The binder covers a surface made of an exposed helix near the target's N-terminus, a glycine-containing loop beside it, and a short helix and loop toward the C-terminus. The target is citrate lyase holo-[acyl-carrier protein] synthase from Peptoniphilus indolicus, possibly just one domain of it, and the binder is a 93-residue minibinder.

Target sequence: MEENLKDNIFNDGSRPSIVEVMDRREERVYQIRQLLNSENCVVCLKLNIPGEVKNNDWILKVFDKAVEKIDKKLLENGIDIEKKSVQNLKTGPEYIFSVIEDSKIIKEYMVEIEEETPIGRLYDIDVETADGSVSRQDINKEERKCFICDKPSKICSSSRAHSVEEMLAYISGLILNEIE

Starting binder: NKKDSSYSEKQKELRKKFEELEKQLQRIVDHPDDDDDDDDYEYAFESIDKIEKEFKKYLSPEQREELKFYRYYLIRYMERYGFKGFDEFMKKR

The two are predicted to dock like this:
Amino acid sequence: MEENLKDNIFNDGSRPSIVEVMDRREERVYQIRQLLNSENCVVCLKLNIPGEVKNNDWILKVFDKAVEKIDKKLLENGIDIEKKSVQNLKTGPEYIFSVIEDSKIIKEYMVEIEEETPIGRLYDIDVETADGSVSRQDINKEERKCFICDKPSKICSSSRAHSVEEMLAYISGLILNEIE
Amino acid sequence: NKKDSSYSEKQKELRKKFEELEKQLQRIVDHPDDDDDDDDYEYAFESIDKIEKEFKKYLSPEQREELKFYRYYLIRYMERYGFKGFDEFMKKR
């Protein structure tokens, strides 16, 4: 069972076409714009999964835990979610919500969630405002790290240091350790 | 008419070119916010241009529409993820 789960983490699941992935991105931009106003920011959680398989039971379990971590962090800090959407899409599960709060404070909380556990490297939590995205640099945080070598993602991506197959094997290990 | 060997070889070559393009596009959709993606976007546009130029006679209507969609979505990705040379790049195209 467990050996087969390792072998099958990215053999099973949805395989949207590239057009479908690109089209969902456009839909997401529109969805976020509909939520934004001058007083709020919008948070978007996605998972950072390379390759063709974008959703399966394993991916959804990781996503559900991430949603739980976000909701807990906001509740603990007295932050109310204004509007929210949880979508289990062929292109991957997504959690999109708005809050009336300083966007840099929200970004700090989201970066904490991304960094507090190894699985958090799979979390891609964007904070959007009417004036654009809030970056890690905006809150004096380091750039995102590569999944495998802990170098800045930019350096690993530019050099193509890791194959998709290599990245998926590493991610499979992270997910299985989380579930176990 | 069953296709002659020359036509069949061109279709195989075209399929390989689409496979190469799709791998490039997959990298872009997987890592759209990497700072060094400017080269990936330019490379993808060049690949599309070469396919349209070199395989004009062999492209199906569906393949032509697919290439049109790829160009559209690449532009939208470049705008979204802050390709700083976007305006200058579009002037050249």

All structures and binding outcomes here come from prediction, and none has been measured. At the start, binder helices 1 and 3 lie against the target helix bearing I18, M22, R25 and E26. Binder D30 meets the target loop at P50, G51 and K54, while an acidic stretch running into helix 2 faces target K154 through R160. Every mutation is made in the parent, the best binder so far.

## Trial 1: D40E and Y77F

The calculation disfavors D40E with Y77F. In the parent, D40 of helix 2 forms a salt bridge with target R160, and Y77 of helix 3 rests on target M22 and R25. Both changes are conservative, adding a methylene and removing a hydroxyl, yet the mutant cannot be placed reliably on the target. Either could be responsible.

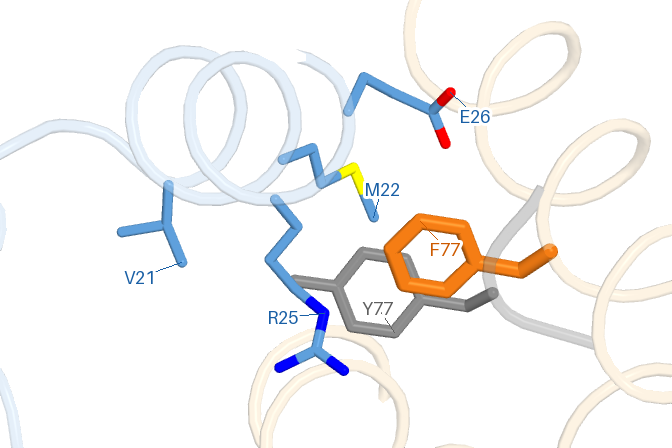
Y77F near target V21, M22, R25 and E26, with the old side chain gray, the new one orange and target residues blue. Throughout, dashed lines are the polar contacts of just the one model drawn; the text counts only contacts that most of the models share.

## Trial 2: Q26W and V29L

Predicted affinity increases with Q26W and V29L, both in helix 1. Q26 hydrogen-bonds to the backbone of target G51, whereas tryptophan spreads over target S17, I18, V21 and K54. Leucine keeps valine's contacts with target V21 and M22 and adds I18 and R25. Extra nonpolar burial probably outweighs the polar contacts lost, including those of binder D34 and D35. This pair becomes the parent.

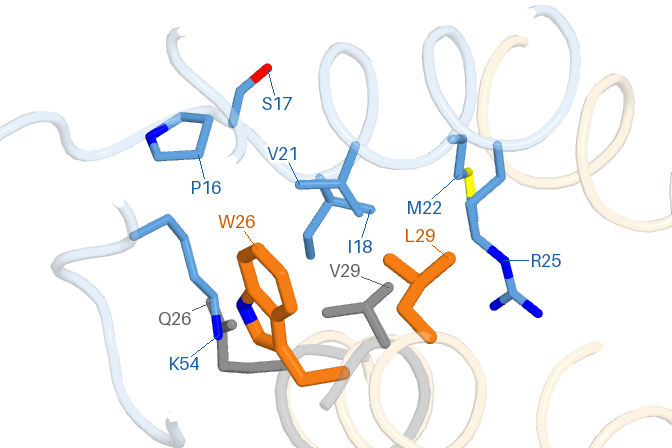
Q26W and V29L with target P16, S17, I18, V21, M22, R25 and K54.

## Trial 3: R27F and D34K

R27F together with D34K is favored by the calculation and carried forward. R27 in helix 1 puts a positive charge beside target R160. Phenylalanine removes that repulsion and lies against both R160 and target S157. Loop position 34 makes no lasting contact before or after, so F27 is the likelier cause, though it is not tested alone.

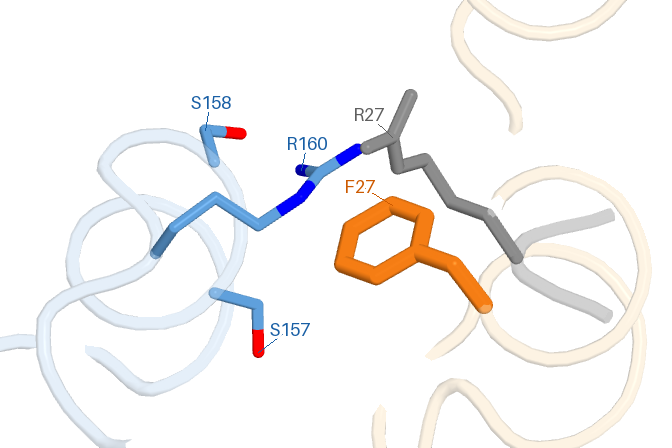
R27F beside target S157, S158 and R160.

## Trial 4: F27N and K34I

With F27N and K34I, predicted affinity decreases. Asparagine still meets target R160 but loses S157, while isoleucine in the loop only grazes target K154. The smaller polar side chain at 27 plausibly covers this patch less well than a ring. The parent stays.

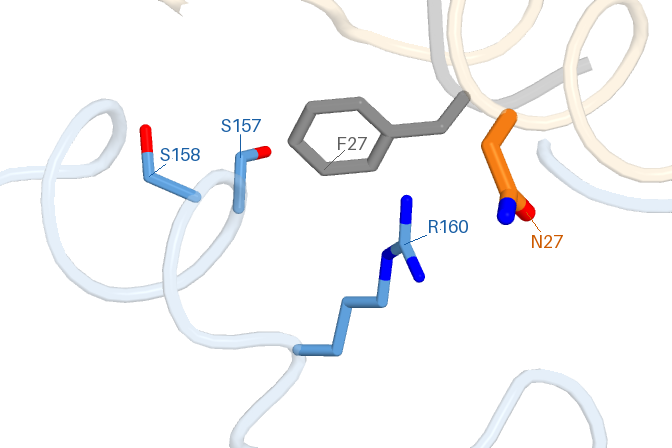
F27N beside target S157, S158 and R160.

## Trial 5: L29D and D33L

L29D with D33L is strongly disfavored by the calculation and is dropped. No reliable complex emerges. In the parent, L29 nestles among target I18, V21, M22 and R25, and loop residue D33 pairs with target R144. Burying a carboxylate among largely nonpolar groups should be costly, but leucine at 33 also forfeits a salt bridge.

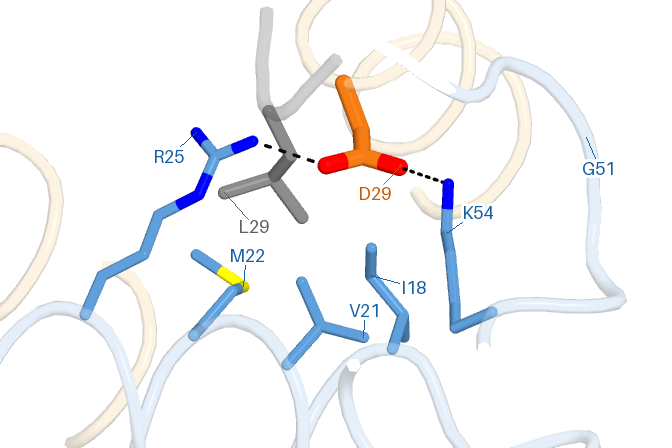
L29D with target I18, V21, M22, R25, G51 and K54.

## Trial 6: F69H

The single mutation F69H, in helix 3, increases predicted affinity and joins the parent. Histidine lies on target V19 as phenylalanine did, and neighboring binder Y70 now reaches V19 too. A smaller, more polar ring may suit this spot near target D23, although the contacts explain the gain only partly.

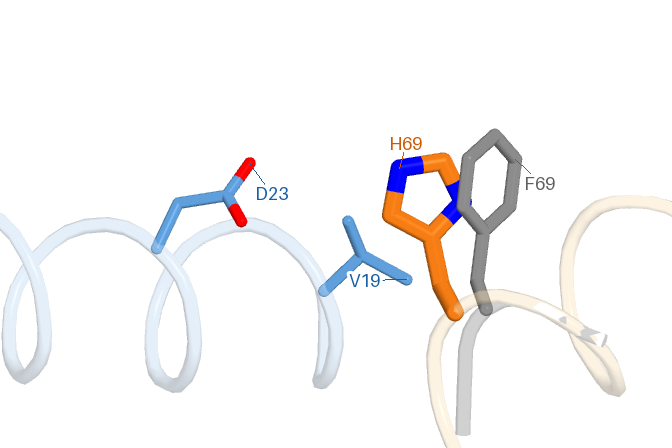
F69H beside target V19 and D23.

## Trial 7: L29N and Y73Q

Predicted affinity falls sharply for L29N with Y73Q, so neither is kept. Asparagine only brushes the target helix that leucine pressed against. Y73 in helix 3 covers target M22, R25 and E26 and hydrogen-bonds to R25; glutamine retains only M22 and bonds to target D23 instead. Binder E22 and Y70 lose packing as well, suggesting that the two amides loosen the nonpolar center.

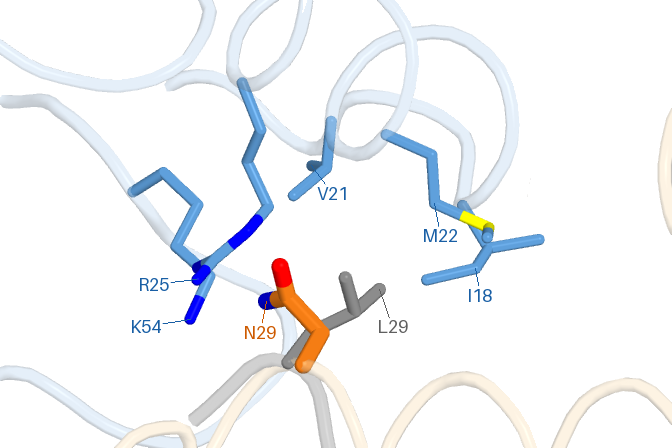
L29N with target I18, V21, M22, R25 and K54.

## Trial 8: L25Y and D30Q

The calculation strongly disfavors L25Y plus D30Q, both in helix 1. The mutant has no dependable binding mode and is discarded. L25 sits on target I18 and M22, where tyrosine may be too bulky. D30 touches target P50, hydrogen-bonds to the G51 backbone and pairs with K54, an arrangement that a longer, neutral glutamine would struggle to reproduce.

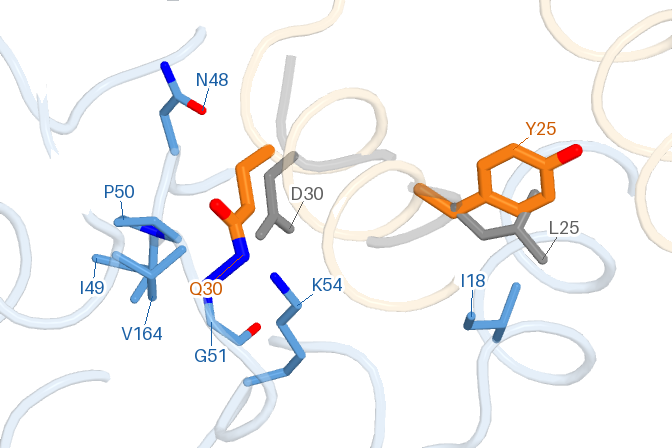
D30Q and L25Y with target I18, N48, I49, P50, G51, K54 and V164.

## Trial 9: F27S and R76Y

F27S and R76Y bring a large decrease in predicted affinity, leaving the parent in place. Serine scarcely reaches target S157 and R160, and the salt bridge from binder D40 to R160 disappears. In helix 3, tyrosine trades R76's salt bridge with target E26 for a glancing contact with target V29. Binder R80 also loses E26, and a new hydrogen bond from binder Y72 apparently cannot compensate.

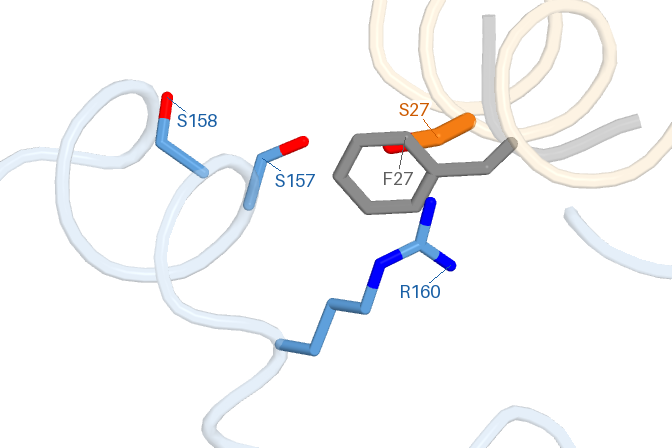
F27S beside target S157, S158 and R160.

## Trial 10: Y73F and R80K

Y73F with R80K, both in helix 3, lowers predicted affinity steeply and is not retained. Phenylalanine stays on target M22 and R25 but loses the hydrogen bond to R25 and the contact with E26. R80 forms a salt bridge with target E26 and leans on V29, whereas the shorter lysine hardly meets either. The hydroxyl, the guanidinium or both seem to matter.

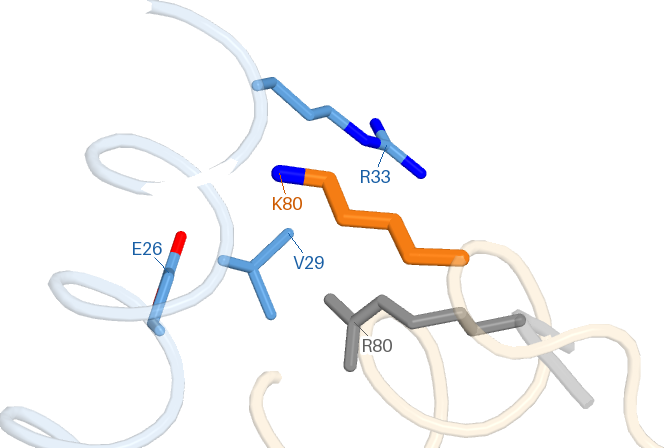
R80K with target E26, V29 and R33.

## Trial 11: R76S

R76S leaves predicted affinity essentially unchanged, and the parent stays. Serine gives up the salt bridge with target E26, and binder D35 loses its bridge with target K154. Both appear dispensable here, the first perhaps because binder R80 also serves E26. Simply losing R76 is therefore unlikely to explain trial 9.

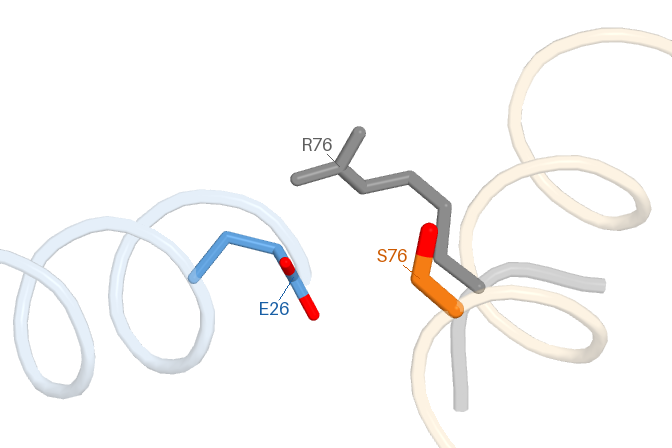
R76S beside target E26.

## Trial 12: I28A

I28A is disfavored by the calculation and set aside. This helix 1 isoleucine only skims target R25, and alanine makes no persistent contact, so direct packing explains little. The salt bridge between binder D40 and target R160 is lost, hinting that I28 supports the binder's own shape.

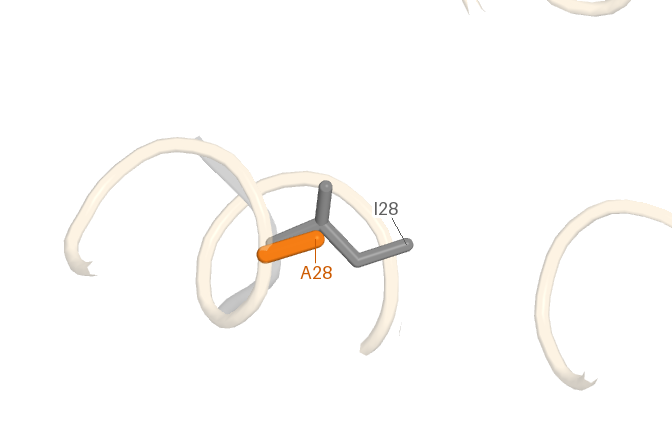
I28A, with no target residue close enough to be drawn.

## Trial 13: K34H

The calculation is about indifferent to K34H, and lysine is retained. In this parent, K34 reaches from the loop to form a salt bridge with target D126, while histidine finds no stable partner. That bridge seems to contribute little, as is common for exposed ion pairs.

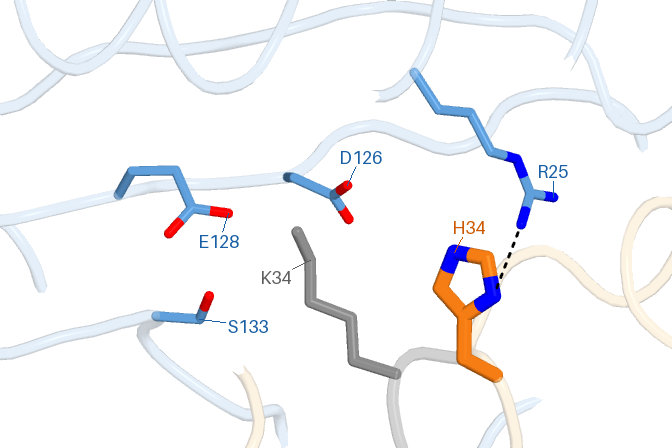
K34H with target R25, D126, E128 and S133.

## Trial 14: L25Y and P32A

Predicted affinity drops heavily with L25Y and P32A, and both are dropped. Again the complex cannot be modelled with confidence. P32 lies only lightly against target N48, D124 and R144, though it may stiffen the binder loop. Since trial 8 shares L25Y, crowding at target I18 and M22 is the simplest reading, but the mutation is never isolated.

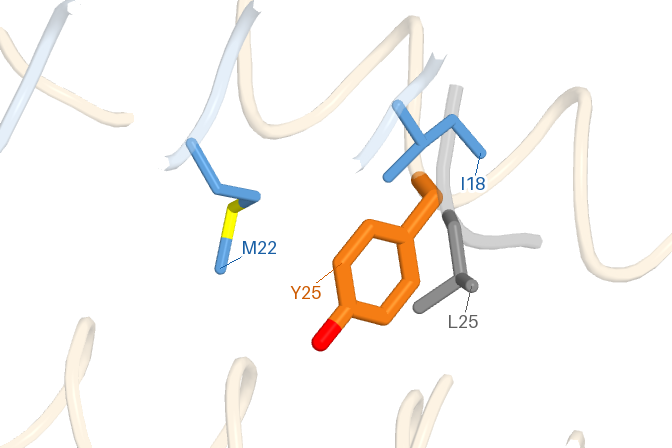
L25Y beside target I18 and M22.

## Trial 15: F27H, I28F and D30N

Together, F27H, I28F and D30N in helix 1 are strongly disfavored by the calculation, so the parent stands. Histidine hydrogen-bonds to target R160 and the S157 backbone, and F28 has no lasting target contact. N30 keeps its hold on target P50 and G51, but the salt bridge with K54 becomes a hydrogen bond. Binder D35 and D40 lose their salt bridges too. The new hydrogen bonds, and fresh packing by binder P32, apparently do not repay these losses.

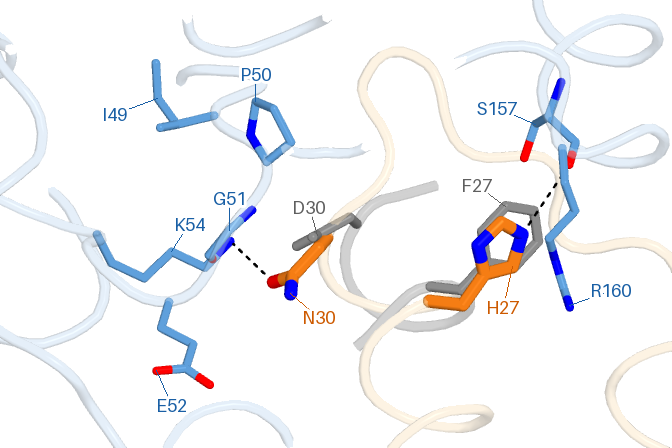
D30N and F27H with target I49, P50, G51, E52, K54, S157 and R160.

## Trial 16: H31Q, K68D and Y77V

The combination of H31Q, K68D and Y77V raises predicted affinity and is kept. In the loop, glutamine replaces histidine's packing on target S157 with a hydrogen bond. In helix 3, position 68 stays clear of the target, Y77 has by now no steady contact, and valine just grazes target E26. The hydrogen bond is the most visible gain, but credit cannot be divided among the three.

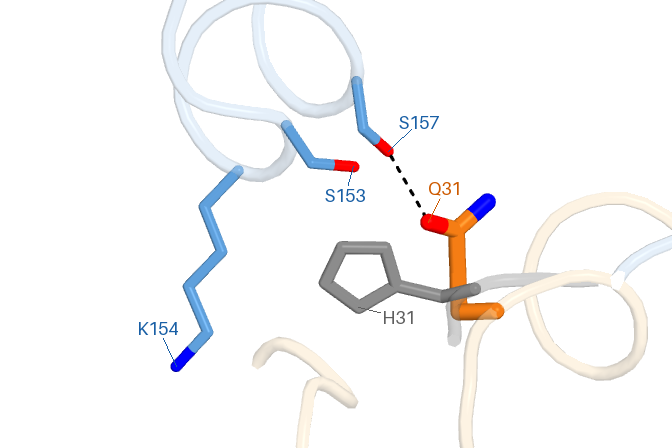
H31Q with target S153, K154 and S157.

## What this target wants

The design from trial 16 is the best overall, with a confidently modelled interface and predicted affinity far above the start. It carries Q26W, R27F, V29L, H31Q, D34K, K68D, F69H and Y77V.

Final binder: NKKDSSYSEKQKELRKKFEELEKQLWFILDQPDKDDDDDDYEYAFESIDKIEKEFKKYLSPEQREELDHYRYYLIRVMERYGFKGFDEFMKKR

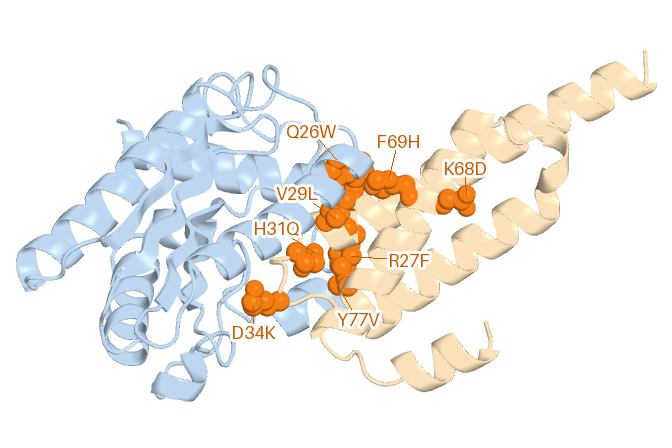
The final complex, with the target pale blue, the binder pale orange and side chains that differ from the start as orange spheres.

The predictions favor a well-fitted nonpolar center over target I18, V19, V21 and M22, supplied by binder L25, W26, L29, Y70 and Y73. At its edge they prefer histidine to phenylalanine at 69, which in the final model hydrogen-bonds to target D23. Against target S157 and R160, they favor phenylalanine at 27, with Q31 as a hydrogen-bonding neighbor.

Around this center, the favored designs keep specific polar partners: binder D30 for target G51 and K54, D40 for target R160, the Y73 hydroxyl for target R25, and R80 for target E26. Positions 34 and 76 look more tolerant, while isoleucine is preferred to alanine at 28 despite its slight contact.

The predictions argue against polar or charged residues at 29, tyrosine at 25, small polar residues or arginine at 27, and loss of the charge at 30. Most of these preferences come from combined mutations, so they remain inferences about individual positions.